# A nanobody against archaeal RNA polymerase subunit Rpo11

The starting design is a 120-residue nanobody (VHH): EVQLVESGGGVVQPGGSLRLSCAASGFTVSSNPMYWYRQAAGIERELIAAIKPNGIINYVDSVKGRFTISRDNSENTMYLQMNSLRAEDTGLYYCATVEEKYGEIPKWYWGQGTLVTVSS

It sits against helix, strand and loop residues of Rpo11, a subunit of archaeal DNA-directed RNA polymerase: MQVKLIKESKEEIQLELDNLTIAELLRNALWEDKATTLAVWHREHPTKNPILVLKTNGKNARKVLLATIEKLQKTSSKLMDEFKKAIK

Predicted structure:
Amino acid sequence: MQVKLIKESKEEIQLELDNLTIAELLRNALWEDKATTLAVWHREHPTKNPILVLKTNGKNARKVLLATIEKLQKTSSKLMDEFKKAIK
Amino acid sequence: EVQLVESGGGVVQPGGSLRLSCAASGFTVSSNPMYWYRQAAGIERELIAAIKPNGIINYVDSVKGRFTISRDNSENTMYLQMNSLRAEDTGLYYCATVEEKYGEIPKWYWGQGTLVTVSS
């Protein structure tokens, strides 16, 4: 998976992702952060990569994005553990 | 068609209170993020408060503790209760929302604004 930084300022980040499922996962999870004021993605054309847009207030947008990615890593690990329990 | 109509602006003394309303049509206030922005003369619009579909609220530091954003889903209306008003709160107050259409550039909708003047 490849990630391209399109724009970054203190309270805004725009990111091109080559995976639509990950873009939607990030968008949904980003809304859970208290500092997020906008999290959306869009594509210029269905054959183009999605661009994820994050705007924040009160926290640096880069920090909000990294914190959300860390939360998703923990959720994935927990899913693995719970699945192992379920199949025993 | 999405429409936003602000009301409740007026002239108030420092320390006073006003309650702004944003009546929405063409979408549901509880399903979209809703925003209050303000614009002082000669300055770009600045975000002051947001309420998300999940109920999480965000305020900029300059209004924390003085302003309260809320919504009434049965009236499809968002409110901004402004207490302890200061001269620097003077400006044109806009409500806004953003429409997310799957895969498309998000479209912003703005009201026409309601004027708040804080002066003695």

All structures and binding outcomes here come from computation rather than experiment. Numbering runs sequentially along each chain and follows no antibody scheme.

In the binder's CDR1, Pro33 rests on target Trp31 and Tyr35 hydrogen-bonds to the backbone of target Thr37, a residue that framework Leu47 also touches. In CDR2, Lys52 lies against target Trp31, Ile56 covers target Glu32 and Lys34, and Asn58 and Tyr59 hydrogen-bond to target Asn57. CDR3 follows the target from Leu38 to Arg43, with binder Glu100 forming a salt bridge to target Arg27. All replacements are in the binder.

Trial 1. The replacement is Tyr35Arg. Predicted affinity for the target: much worse. The CDR1 tyrosine hydrogen-bonds to the backbone of target Thr37, whereas the arginine variant cannot be placed reliably. A flexible, charged chain is probably a poor substitute for a ring that holds its hydroxyl in position. The starting design remains the running best.

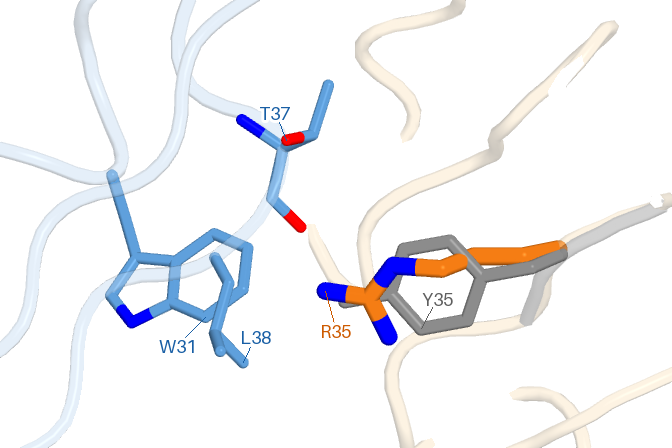
Tyr35Arg overlaid on the earlier pose, with the old side chain gray, the new one orange, and target Trp31, Thr37 and Leu38 blue. The close-ups each come from a single predicted structure, whose polar contacts are dashed; the discussion ignores those that don't recur across predictions.

Trial 2. The Tyr35Ile variant is predicted to bind far worse and is dropped. Isoleucine has no hydroxyl to offer the backbone of target Thr37, and no dependable pose emerges. Hydrophobic character alone appears insufficient at this position.

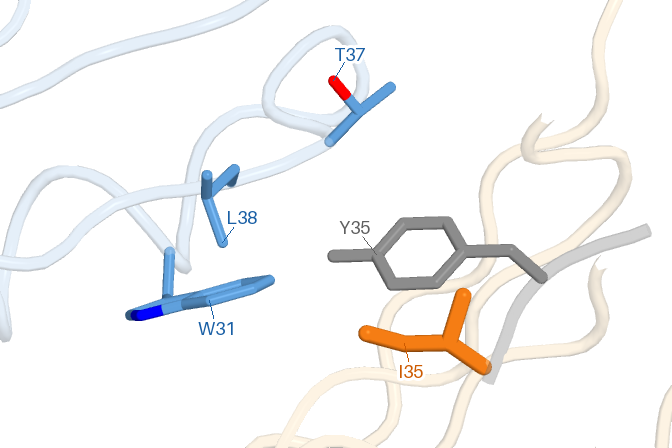
Tyr35Ile beside target Trp31, Thr37 and Leu38.

Trial 3. Lys52Ser, within CDR2, favors predicted binding and gives a new running best. Lysine hydrogen-bonds to the backbone of target Trp31, Asp33 and Thr36; serine gives up those bonds but still lies against Trp31. Binder Pro53 now meets that tryptophan too, while binder Trp108 leaves target Leu38. The smaller residue may let the loop settle around the indole ring while avoiding the cost of partly burying a charge.

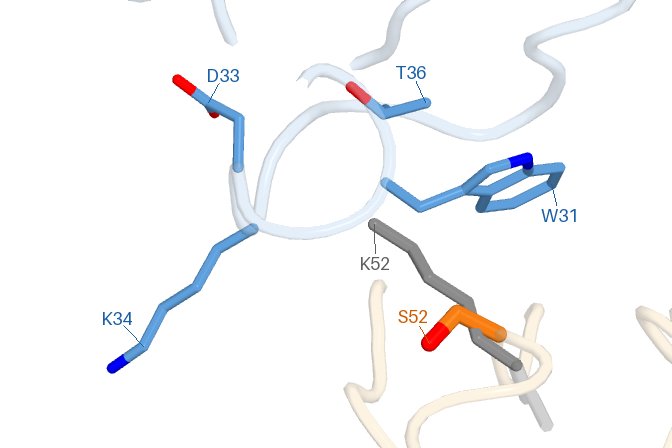
Lys52Ser with target Trp31, Asp33, Lys34 and Thr36.

Trial 4. As a result of Ser52Val, much of the predicted affinity is lost. Serine fits against target Trp31, but the valine variant has no convincing placement. Valine branches close to the backbone and is nonpolar, which may not suit a tight spot lined with target backbone groups. Ser52 stays.

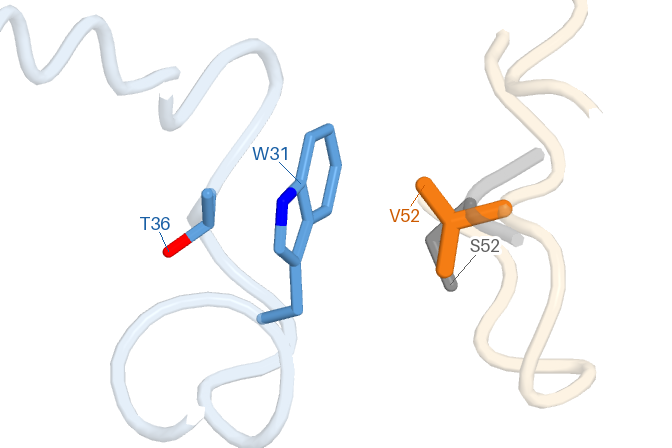
Ser52Val next to target Trp31 and Thr36.

Trial 5. Val98Tyr renders the binder far weaker in prediction. In the running best, this CDR3 valine makes a compact hydrophobic contact with target Leu38. With tyrosine the binding pose is uncertain, plausibly because the much larger ring crowds the target strand.

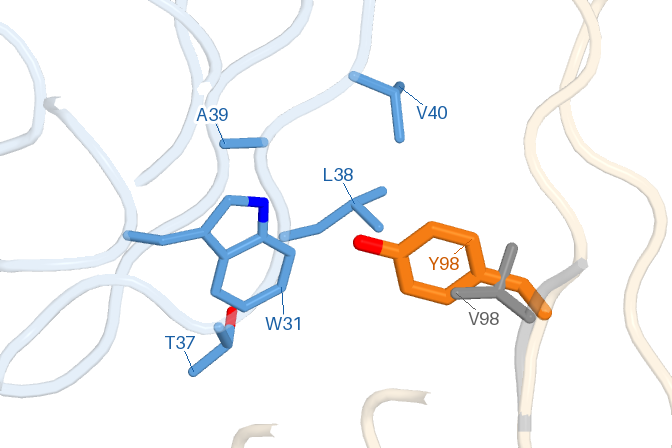
Val98Tyr overlaid on the earlier pose, near target Trp31, Leu38 and Val40.

Trial 6. The replacements are Asn58Ser and Pro106Glu. Predicted affinity: sharply reduced. Binder Asn58 hydrogen-bonds to the backbone of target Lys34 and to both backbone and side chain of target Asn57, while binder Pro106 rests on target Val40 and His42. The variant finds no reliable pose. Serine may be too short for those bonds, and glutamate may loosen CDR3, but the two effects cannot be separated.

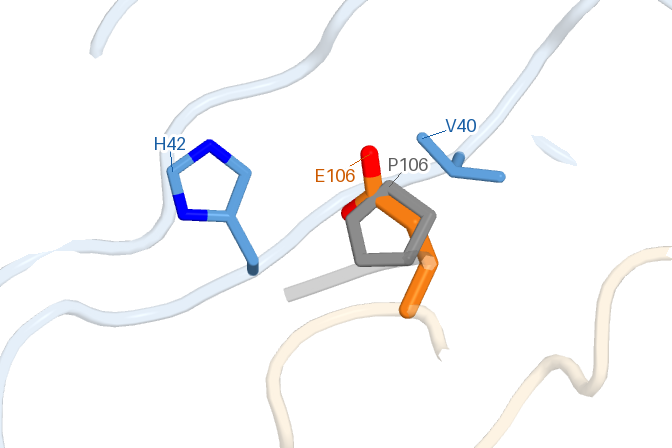
Pro106Glu with target Val40 and His42.

Trial 7. The Pro53Val variant is dropped, with far poorer modelled binding. Proline lies against target Trp31, and with valine the complex is no longer well defined. Both residues are small and nonpolar, so the likely difference is the proline ring, which restrains the CDR2 turn and can stack on an aromatic face.

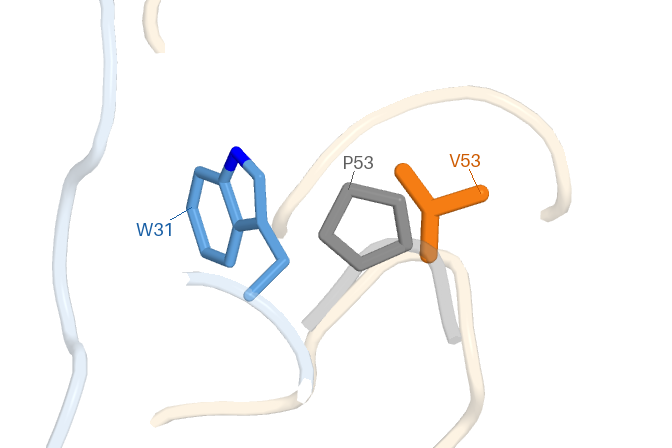
Pro53Val overlaid on the earlier pose, beside target Trp31.

Trial 8. Gly103Ala, within CDR3, has a roughly neutral influence on predicted binding. The backbone-to-backbone hydrogen bond with target Arg43 survives. Binder Asn58 gains contact with target Thr37, and binder Glu100 settles against target Arg27 and hydrogen-bonds to target Trp31, but binder Ile105 loses target His42. The methyl group seems to be accommodated without net benefit, and the running best keeps glycine.

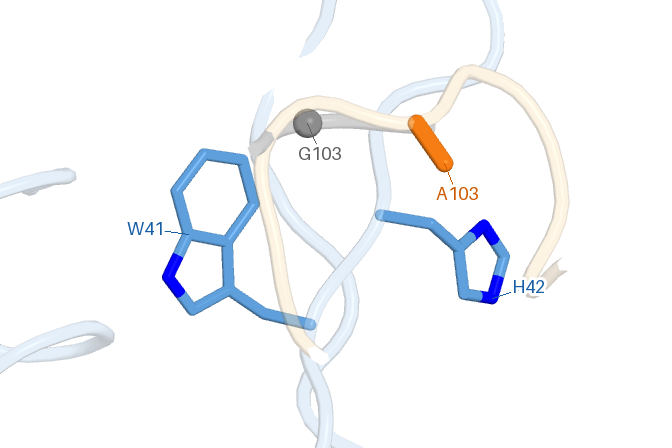
Gly103Ala near target Trp41 and His42.

Trial 9. As a result of Ile56Gln, computed affinity falls steeply. Isoleucine lies across target Glu32 and Lys34, while the glutamine variant has no trustworthy pose. Although both target residues are charged, the binder probably uses their hydrocarbon stems, which would suit a nonpolar partner better than an amide.

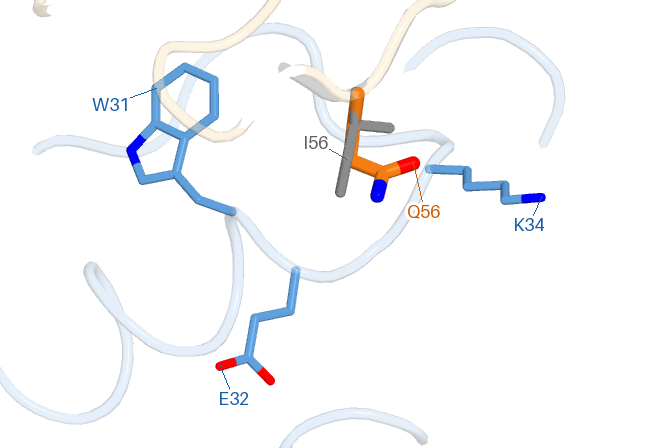
Ile56Gln overlaid on the earlier pose, with target Trp31, Glu32 and Lys34.

Trial 10. Tyr35Thr and Pro53Leu together render the binder much less potent in prediction. They remove the tyrosine that bonds to and rests on target Thr37 and the proline that meets target Trp31, leaving no clear binding mode. Each position has already suffered from a single replacement, so either change could be responsible.

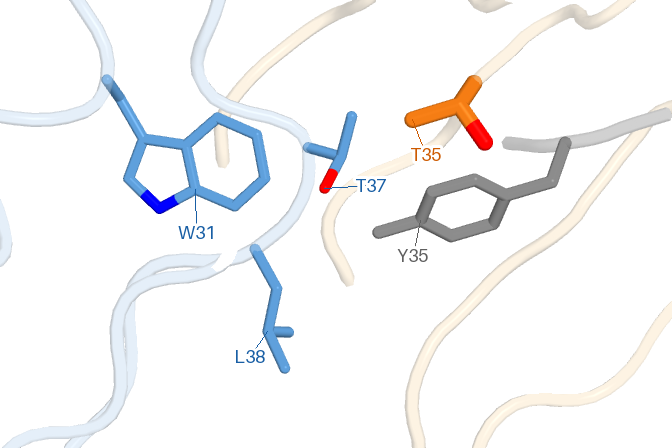
Tyr35Thr with target Trp31, Thr37 and Leu38.

Trial 11. The replacement is Ser52Tyr. Expected affinity: far lower. Serine's close fit against target Trp31 gives way to an uncertain placement. Since lysine is accommodated here and valine is not, length alone is an unlikely cause; the site seems to reject rigid or branched bulk near the backbone.

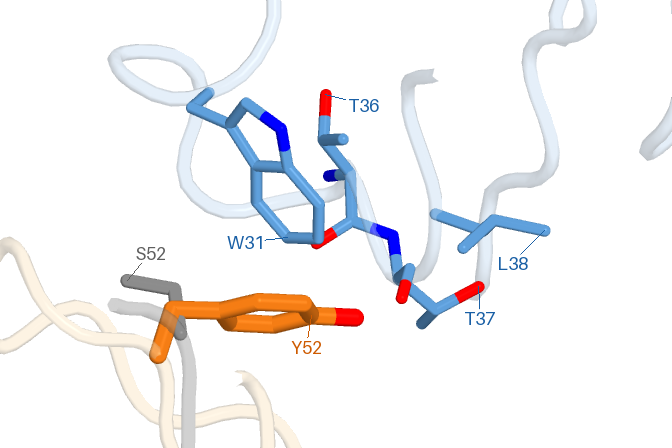
Ser52Tyr overlaid on the earlier pose, among target Trp31, Thr36, Thr37 and Leu38.

Trial 12. The Ile56Leu variant is a keeper, predicted to bind better. Leucine covers target Glu32 and Lys34 just as isoleucine does. In addition, binder Asn54 gains a hydrogen bond to the backbone of target Trp31, and binder Trp108 returns to target Leu38. Moving the branch one carbon outward may let CDR2 seat more comfortably while keeping the contact nonpolar. The running best now carries Ser52 and Leu56.

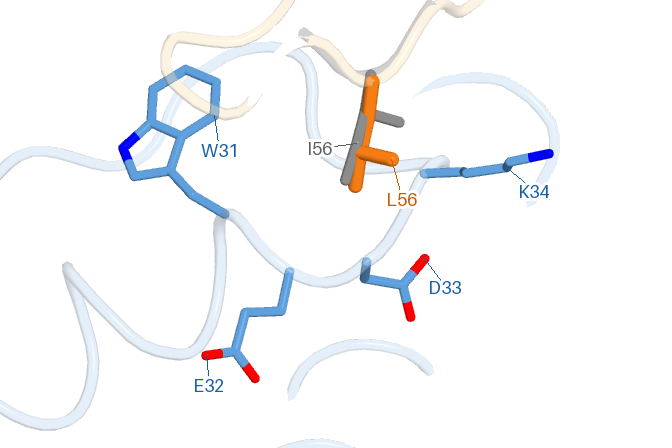
Ile56Leu against target Trp31, Glu32, Asp33 and Lys34.

Trial 13. Glu104Ser, within CDR3, makes little difference to predicted binding and is not kept. Glutamate only grazes target Trp41 and His42, and serine is similarly peripheral, also brushing target Arg43. Binder Tyr102 gains packing and a hydrogen bond with target Glu24, while binder Gly103 loses its backbone bond to target Arg43. These shifts may offset each other.

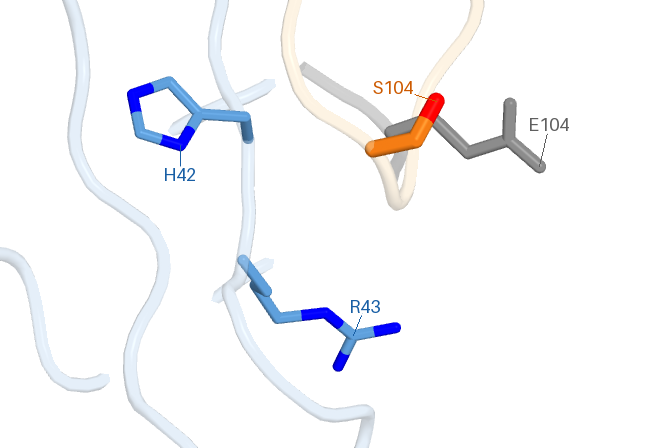
Glu104Ser near target His42 and Arg43.

Trial 14. As a result of Tyr35Gly and Tyr102Asn, predicted affinity is greatly reduced. Two aromatic side chains disappear, the first from target Thr37 and the second from target Trp41, and the variant cannot be positioned with confidence. Losing Tyr35 could be enough to explain this, so the separate value of Tyr102 remains unknown.

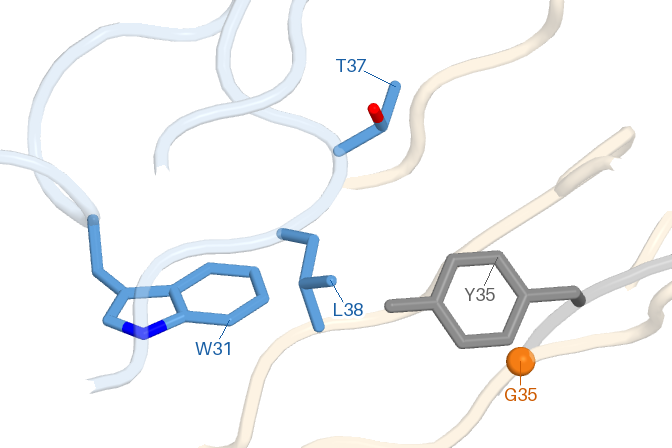
Tyr35Gly beside target Trp31, Thr37 and Leu38.

Trial 15. Glu100Ile leaves the modelled binder about as potent as the running best. Isoleucine keeps the contact with target Val40 but cannot form the salt bridge to target Arg27, and binder Trp108 slips off target Leu38. The ion pair apparently adds little overall, as is common where water competes for the charges. Glu100 is retained.

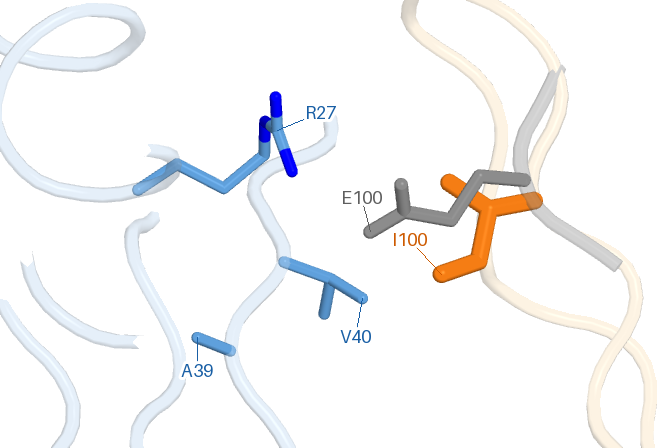
Glu100Ile with target Arg27, Ala39 and Val40.

Trial 16. The replacement is Glu100Leu. Predicted affinity: about the same. Leucine only skims target Trp31, Leu38 and Val40, and the salt bridge to target Arg27 is gone. Binder Pro106 also loses target His42, and binder Trp108 loses target Leu38. The contacts do not explain why these losses cost so little. The running best is unchanged.

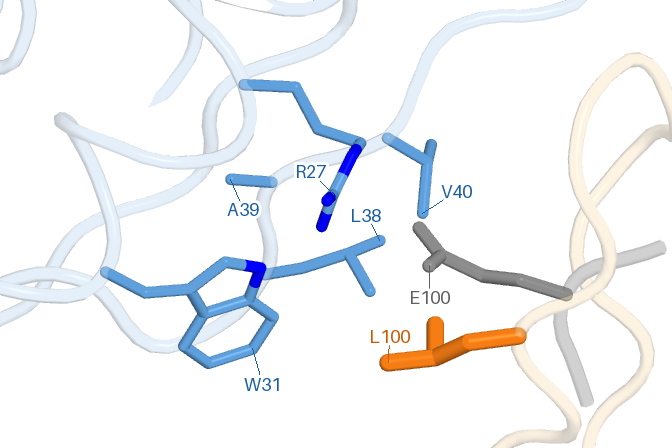
Glu100Leu among target Arg27, Trp31, Leu38 and Val40.

Trial 17. The Gly103Arg variant is computed to bind far worse and is dropped. Glycine pairs its backbone with that of target Arg43, whereas the variant has no settled pose. Alanine is tolerated here, so the trouble is probably arginine's bulk, or its positive charge close to a target arginine.

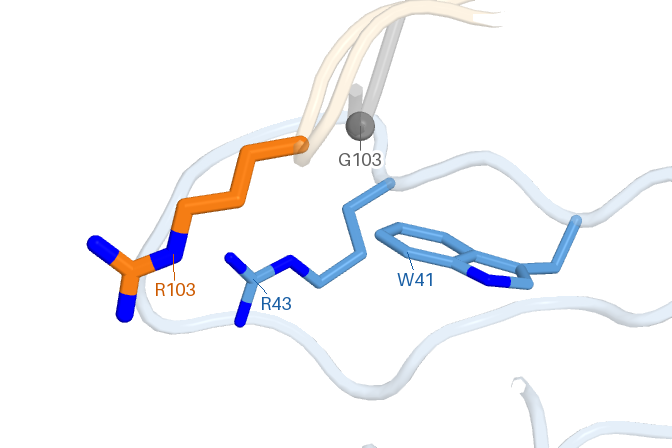
Gly103Arg next to target Trp41 and Arg43.

Trial 18. Tyr35Val and Asn58Ile, both within the binding region, strongly disfavor predicted binding. The original side chains hydrogen-bond to the target, Tyr35 at Thr37 and Asn58 at Lys34 and Asn57. Neither nonpolar replacement can do so, and no reliable complex results. Lost polar anchoring is a plausible cause, though the share due to Asn58Ile is not isolated.

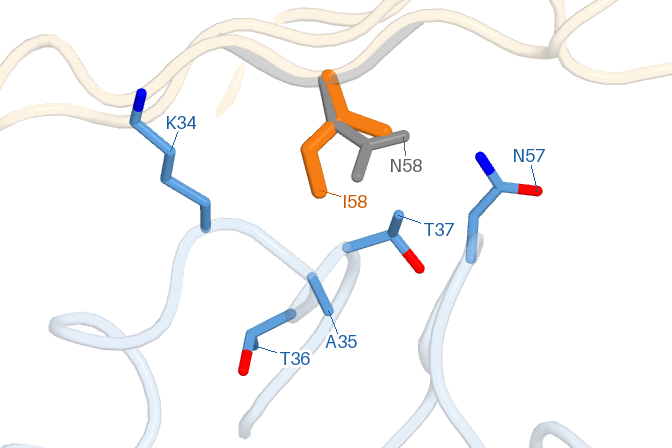
Asn58Ile overlaid on the earlier pose, with target Lys34, Thr37 and Asn57.

Trial 19. As a result of Ile57Leu and Glu100Asp, predicted affinity is gained, and both enter the running best. Binder Ile57 has no steady contact with the target, and leucine there just brushes target Lys34. Binder Asp100 stays against target Val40, but the shorter acid lacks the salt bridge to target Arg27. These contacts do not account for the gain, and neither replacement can be credited alone.

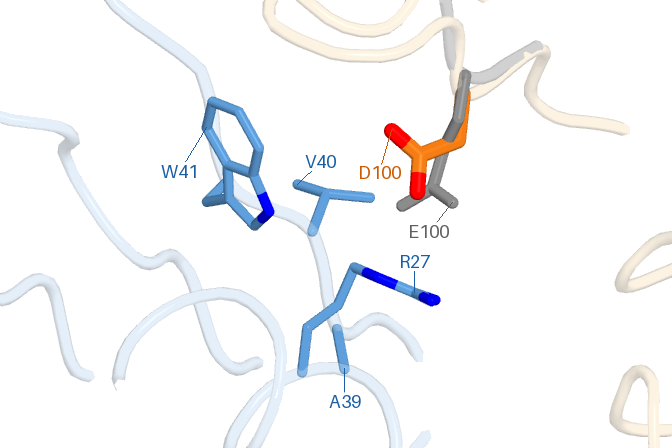
Glu100Asp with target Arg27, Ala39, Val40 and Trp41.

The best design overall carries Lys52Ser, Ile56Leu, Ile57Leu and Glu100Asp: EVQLVESGGGVVQPGGSLRLSCAASGFTVSSNPMYWYRQAAGIERELIAAISPNGLLNYVDSVKGRFTISRDNSENTMYLQMNSLRAEDTGLYYCATVEDKYGEIPKWYWGQGTLVTVSS

It is predicted to bind far better than the starting design, and its interface is modelled with moderate confidence.

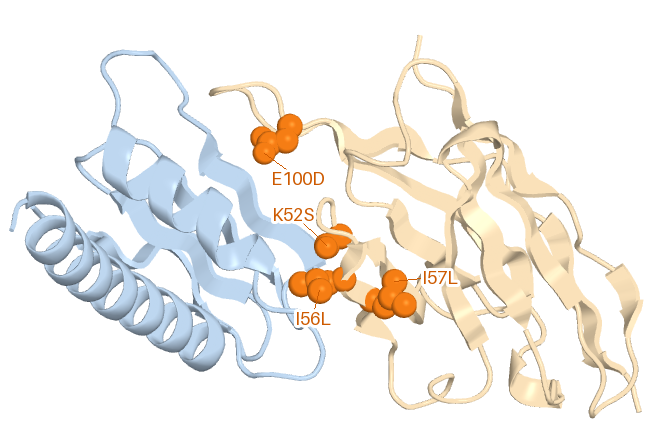
The whole final complex, with the target pale blue, the binder pale orange and the side chains that differ from the start as orange spheres.

Against Rpo11, the predictions favor a compact fit around target Trp31, made by binder Pro33, a small serine at 52 and proline at 53, with Asn54 bonding to the target backbone. They favor tyrosine at binder position 35 to reach target Thr37, and an aliphatic residue at 56, leucine over isoleucine, across target Glu32 and Lys34. Along the target strand, they prefer valine to a large ring at binder position 98, and glycine or alanine at 103 for backbone pairing with target Arg43. Binder Asn58, Tyr102 and Pro106 are sensible to keep for their contacts, although each is replaced only alongside another residue.

Binder positions 100 and 104 are more permissive, and the salt bridge to target Arg27 appears dispensable; Asp100 is favored as a pair with Leu57. The predictions argue against removing the binder's Tyr35 or Pro53, placing branched or aromatic bulk at 52, putting a polar amide at 56, and introducing tyrosine at 98 or arginine at 103.